Side-chain substitutions in a nanobody modelled against an Oleidesulfovibrio Hpt domain protein

The target, an Hpt domain protein from Oleidesulfovibrio, has the sequence: MATRPMELPVFAPDEAAQHLGLRREDVLYLAGMFLQDVKAWRETLETVAVQPDLLRAAAHRLKGEAANLGAQALRAAAFALESAILSGSCRVQTEELRLALLAELEAFAQEMHDGWQGKEAGVSKVTD

The binder is a nanobody (VHH) of 112 residues, with the starting sequence: EVQLVESGGGLVQAGGSLRLSCVASGIPIELYFIAWYRQPPGNERDWVATIKGDKTAYADSVKGRFTVSRDNAKNTLYLQMNSLEPEDTATYYCWDINDNIWGQGTLVTVSS

Computed backbone of the complex, before any changes:
């Protein structure tokens, strides 16, 4: 057993399903849809990097999506960035938290890619 | 304050169509992850459809019959329901996933 109690999981779909009162399949559909949105999130976080009100709003939206997808590490990073901006943290700290959020976004995308490449039964890529 | 208000439910015969509306306030709906859920009488809520940006997803049971669309100027999400069946009878909810806010629901009854 190699768990570290203070480390948050990148993706915890069973916990998300239990919390929301939804089936695991529902959470997987939402996660697949979010995976298609990762590039747009990356671009958003880069575009608004030096605009505190917009960065806070983006962090807030991403926090909510992450919470409901079981992306606990991502949620925590989004919450930290949102909180820092609301409390008036300096630009250096805010930039560090923005970069940490981007790193967690990539970690989630990698986890979904490695385990989820559209191979789950009942989870299909939905065309635009 | 974020609010979602569903409307457009009613009684319709099997094979008919209805369009539901979900009017949002307090958020720009085009930036948010929004879903339609339904709760059949005496049963759990079931996922129906989800929209984020230009992307949509549908439950297998409604694929090809239901379509989600959005009018950004009216901050309104629509669920077009065609070829309705008695099994589609439920209270339909829209859900702001980002904020975990549900609407009050609108009842759809499909008679045979």

Numbering runs sequentially along each chain and follows no antibody scheme. The target site is mainly helical, with hydrophobic residues (Leu20, Leu22, Tyr29, Leu30, Met33, Phe34, Leu69) alongside polar and charged ones (Asp26, Gln36, Asp37, His60, Arg61, Glu65, Asn68). All structures and binding effects described here are computed predictions and may be mistaken. Each step alters the parent sequence, meaning the best design up to that point.

Step 1. Leu31Glu in CDR1 and Trp95Tyr in CDR3 together give a predicted loss. Glu31 forms a salt bridge with the target's Arg61, but Tyr95 only grazes the target where tryptophan lay against its Leu20 and Leu22. The new charge pair may not repay the lost hydrophobic cover, although the two effects are not separated.

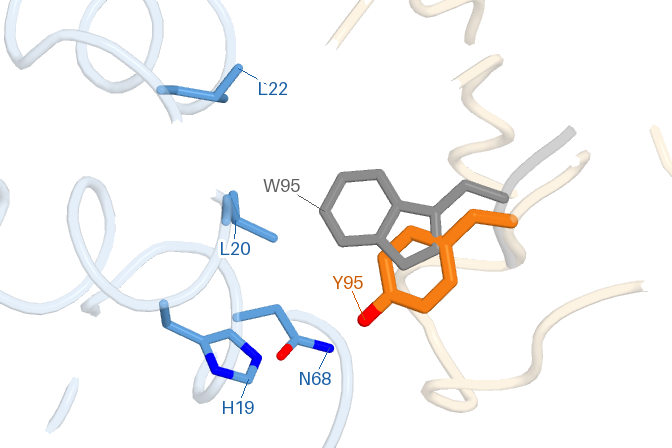
Trp95Tyr beside target His19, Leu20, Leu22 and Asn68, with the old side chain gray, the new one orange and the target's residues blue. Here and below, any dashes link polar atoms that lie close in one sampled model; the description keeps to bonds found in a majority of the models.

Step 2. With Phe33Tyr in CDR1 and Thr50Leu in CDR2, predicted affinity falls. Tyr33 donates or accepts a hydrogen bond with target Asp37 and meets Phe34, but gives up the target's Leu30 and Met33. Leu50 also loses target Leu30, suggesting that the pair fits this hydrophobic patch less well.

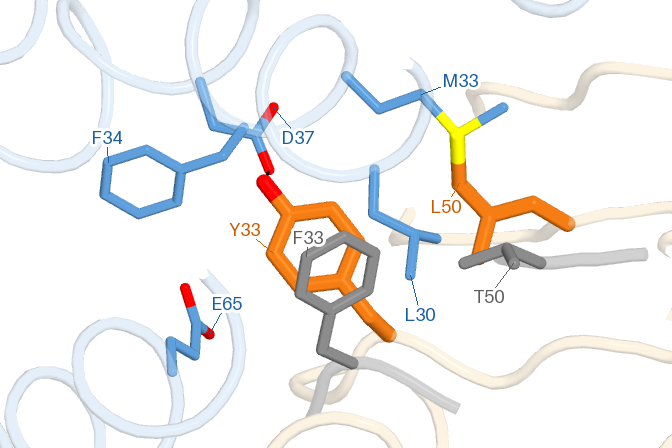
Phe33Tyr and Thr50Leu with target Leu30, Met33, Phe34, Asp37 and Glu65.

Step 3. Tyr32Met with Phe33Met, both in CDR1, is predicted to be severely damaging. In the parent, Tyr32 rests against target Arg61, and Phe33 against target Leu30, Met33 and Glu65. With flexible chains replacing both rings, no reliable complex is obtained, so there are no new contacts to interpret.

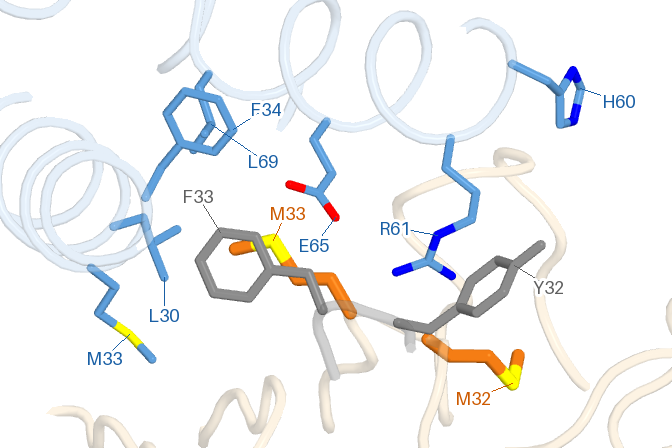
Tyr32Met and Phe33Met among target Leu30, Met33, Phe34, His60, Arg61, Glu65 and Leu69.

Step 4. Tyr32Ser, combined with Asp99Gly in CDR3, brings a large predicted loss. The pair removes the ring beside target Arg61 and the carboxylate that hydrogen-bonds to target His60. The binder's placement becomes uncertain, and neither substitution can be singled out.

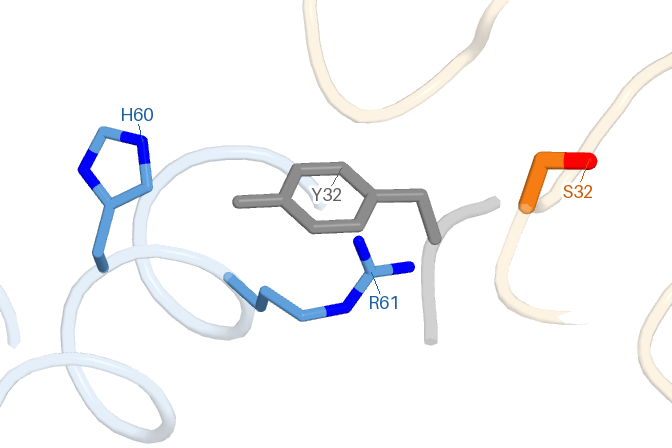
Tyr32Ser near target His60 and Arg61.

Step 5. Ala57Lys in CDR2 and Asn98Ser in CDR3 are predicted to impair binding greatly, leaving no dependable model. Ala57 has only marginal contact, whereas Asn98 hydrogen-bonds to the target's Arg61 backbone and to Glu65. Serine may be too short to span both, or lysine may be poorly accommodated.

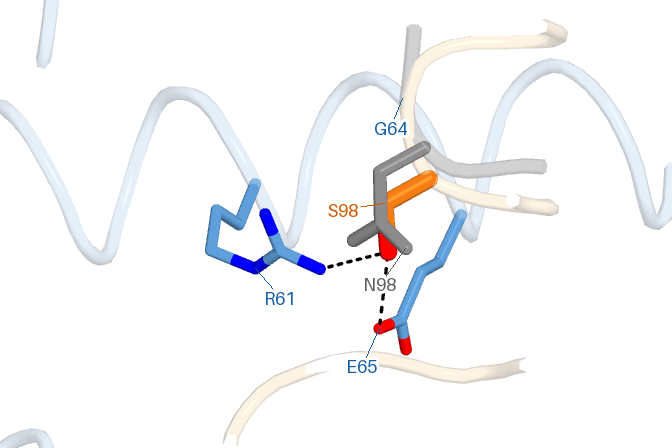
Asn98Ser with target Arg61, Gly64 and Glu65.

Step 6. The variant carrying Leu31Ala and, in CDR2, Ile51Gln is inferior by the score. Ala31 trades side-chain packing against target Arg61 for a backbone hydrogen bond, while position 51 stays peripheral. The binder shifts, parting Phe33 from target Leu30 and Asn98 from the target's Arg61 backbone, which may account for the decline.

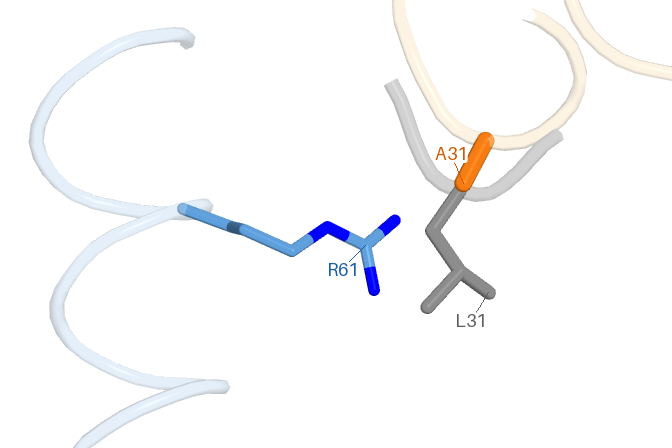
Leu31Ala beside target Arg61.

Step 7. Predicted affinity falls steeply with Tyr32Pro and the CDR3 substitution Ile97Tyr. The parent's Ile97 lies against target Leu30 and Asn68, and its backbone hydrogen-bonds to the latter. Proline could distort CDR1 and tyrosine could crowd position 97, but the variant cannot be placed well enough to tell.

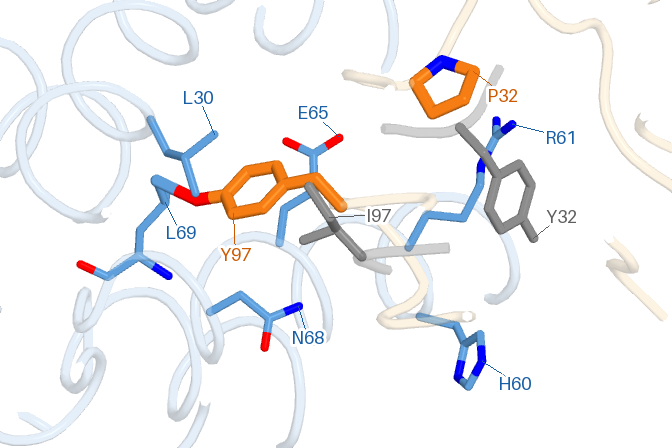
Tyr32Pro and Ile97Tyr with target Leu30, His60, Arg61, Glu65, Asn68 and Leu69.

Step 8. Ala57Gly alone is predicted to be advantageous and enters the parent sequence. Alanine brushes target Met33 and Val126, and glycine just as lightly brushes target Tyr29 and Met33. These contacts do not explain the gain; extra room or backbone freedom in CDR2 is a possible cause.

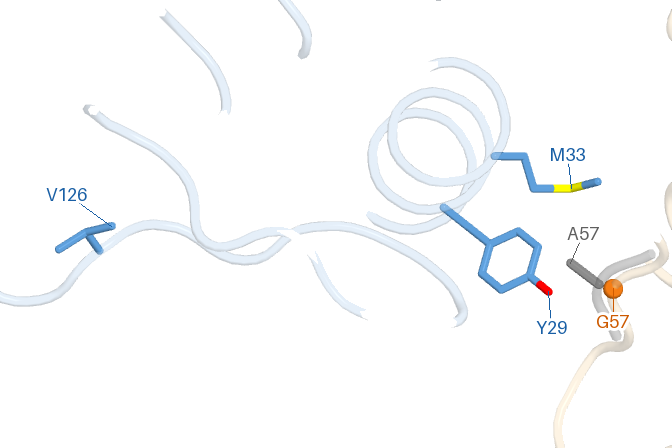
Ala57Gly near target Tyr29, Met33 and Val126.

Step 9. Phe33Met with Gly57Glu is predicted to impair binding. The new methionine keeps target Glu65 but loses target Met33, which Glu57 now contacts. The hydrogen bond from framework Tyr37 to target Asp26 also disappears, as does the packing of binder Lys55 against target Gln36. Losing either the ring or the glycine could be responsible.

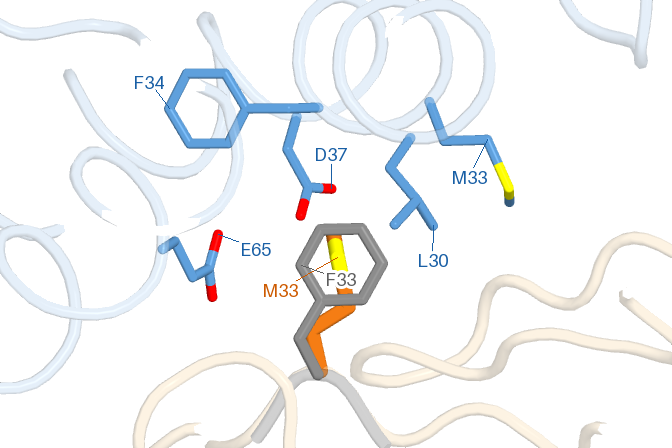
Phe33Met with target Leu30, Met33, Phe34, Asp37 and Glu65.

Step 10. Lys55Arg in CDR2 is predicted to be tolerated, with essentially no change, and the parent is retained. Arginine preserves lysine's salt bridge to target Asp37 and its packing against target Gln36, and adds hydrogen bonds to that glutamine. The shared positive charge appears to matter more than the extra bonds.

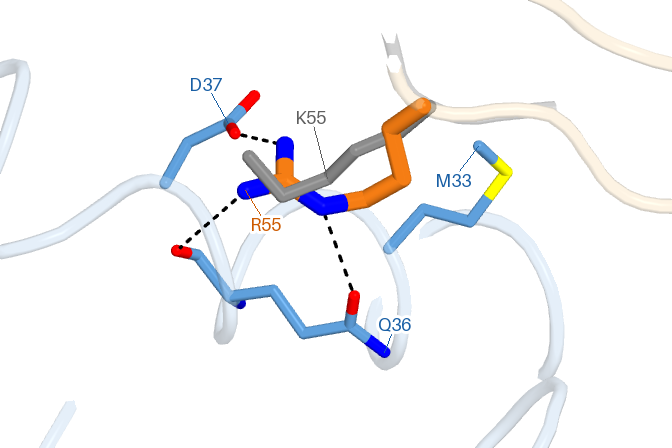
Lys55Arg beside target Met33, Gln36 and Asp37.

Step 11. Phe33Gln with Asn98Gly is far inferior by the score and yields no trustworthy arrangement of the chains. Both original side chains contact target Glu65, so the pair plausibly weakens one region twice, removing an aromatic surface and a hydrogen-bonding amide.

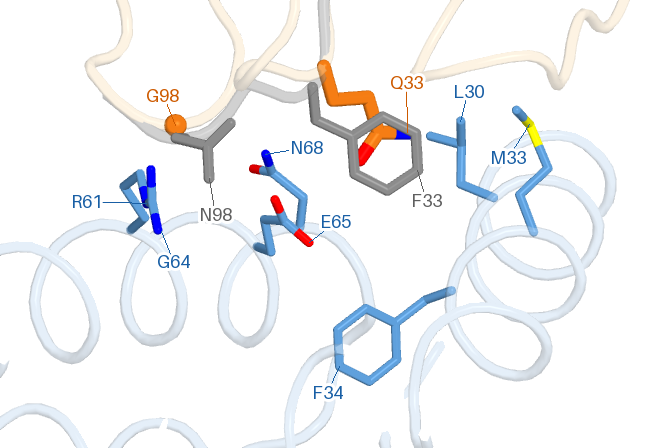
Phe33Gln and Asn98Gly among target Leu30, Met33, Phe34, Arg61, Gly64, Glu65 and Asn68.

Step 12. With Thr56Leu in CDR2 and Ile97Leu, predicted affinity rises, and both are carried forward. Position 56 remains marginal. Leu97 keeps isoleucine's contact with target Leu30 and its backbone bond to Asn68, while also nestling against the target's Glu65, Asn68 and Leu69. Binder Asn98 gains a backbone bond to target Asn68 and binder Asn100 reaches target Leu20, although Asp99 loses target His60. Leucine's more distal branch may seat CDR3 better, but it is not tested alone.

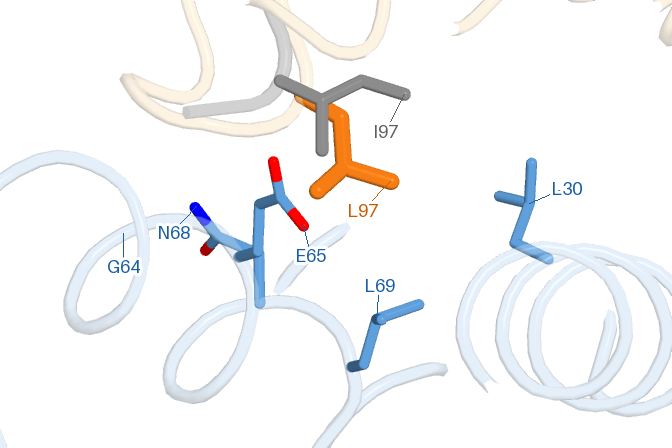
Ile97Leu with target Leu30, Gly64, Glu65, Asn68 and Leu69.

Step 13. Lys55Tyr produces a large predicted loss. Tyrosine still lies against target Gln36 but cannot form the salt bridge with Asp37. The binder moves, and its Leu31, Tyr37 and Asn98 each lose an interaction. Given that arginine is tolerated, a positive charge here seems to help hold the orientation.

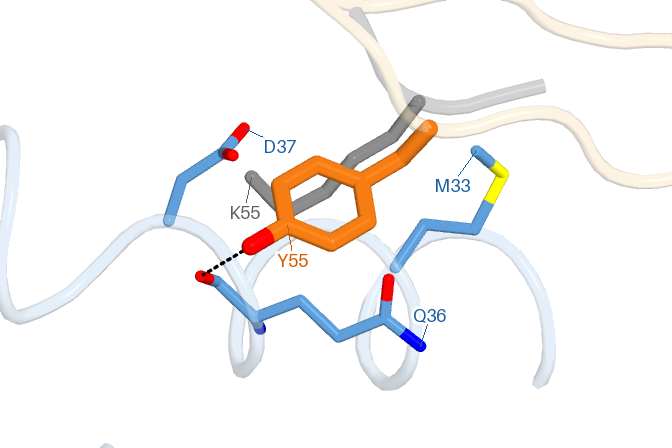
Lys55Tyr beside target Met33, Gln36 and Asp37.

Step 14. Ile34Leu in CDR1 and Thr50Ser are predicted to improve binding, and both join the parent sequence. Neither residue at position 34 makes sustained contact with the target, and Ser50 keeps target Met33 while giving up Leu30. The contacts offer no clear explanation, though a smaller residue at 50 or altered packing within the nanobody might help neighbouring side chains settle.

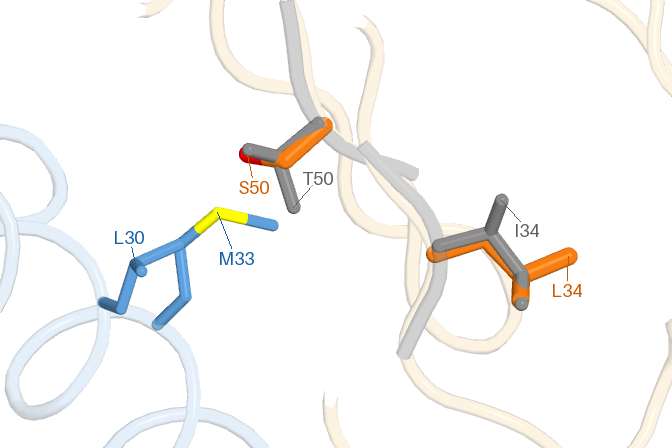
Ile34Leu and Thr50Ser, shown with target Leu30 and Met33.

Step 15. Phe33Val with the CDR2 substitution Lys52Tyr is predicted to be highly damaging. In the parent, Phe33 spans target Leu30, Met33, Phe34 and Glu65, while Lys52 forms salt bridges with target Asp37 and Glu65. The variant has no well-defined binding mode, perhaps because bulk and complementary charge are removed together.

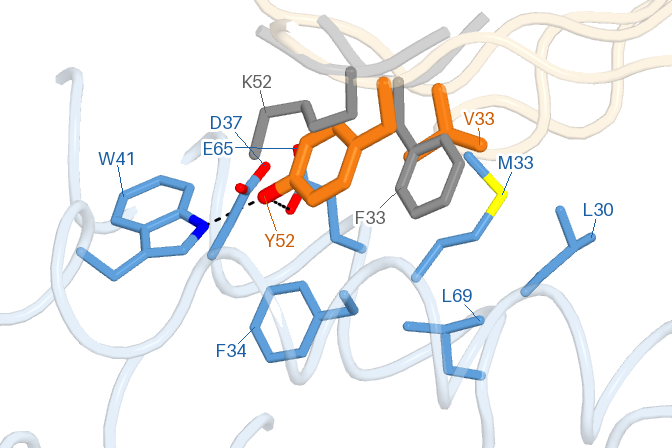
Phe33Val and Lys52Tyr with target Leu30, Met33, Phe34, Asp37, Trp41, Glu65 and Leu69.

Step 16. Under Tyr32Leu alone, predicted affinity falls sharply. Leucine has no lasting contact where tyrosine lay against target Arg61. That arginine now sits near the like-charged binder Lys52 and loses its backbone bond to binder Asn98. The ring may therefore position the arginine, consistent with the large predicted losses in every variant lacking Tyr32.

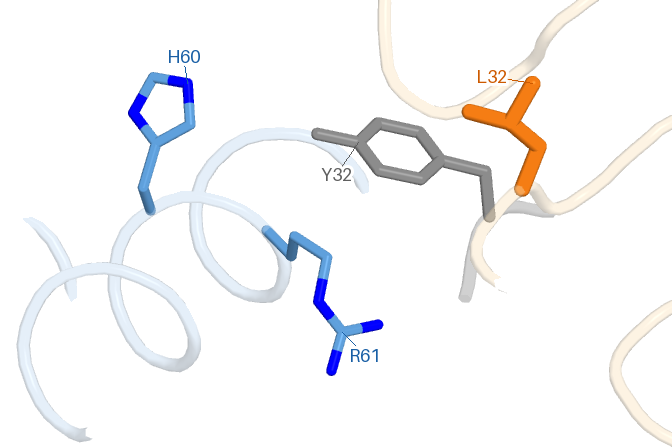
Tyr32Leu near target His60 and Arg61.

The best design overall is that of step 14, carrying Ile34Leu, Thr50Ser, Thr56Leu, Ala57Gly and Ile97Leu. It shows a large predicted gain over the start and a confidently modelled interface. Its sequence is: EVQLVESGGGLVQAGGSLRLSCVASGIPIELYFLAWYRQPPGNERDWVASIKGDKLGYADSVKGRFTVSRDNAKNTLYLQMNSLEPEDTATYYCWDLNDNIWGQGTLVTVSS

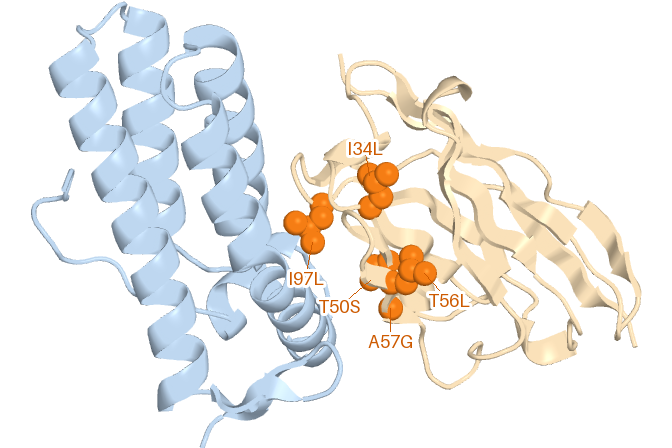
The whole final complex, with the target pale blue, the binder pale orange and side chains that differ from the start as orange spheres.

For this target, the predictions favor a binder that covers the hydrophobic surface and complements the charges beside it. Phe33 and Leu97 cover the patch around target Leu30, while Trp95 and framework Tyr37 and Trp102 meet the patch around target Leu22. Tyrosine is preferred at binder position 32, against target Arg61, and lysine or arginine at 55, facing target Asp37. Lys52 and Asn98 supply charge and hydrogen bonding around target Glu65, although they and Phe33 are replaced only in paired substitutions. Small residues suit binder positions 50 and 57, with direct evidence only for Gly57. The predictions argue against removing the interface's aromatic rings, neutralising the CDR2 lysines, or accepting a new polar bond at the cost of existing packing.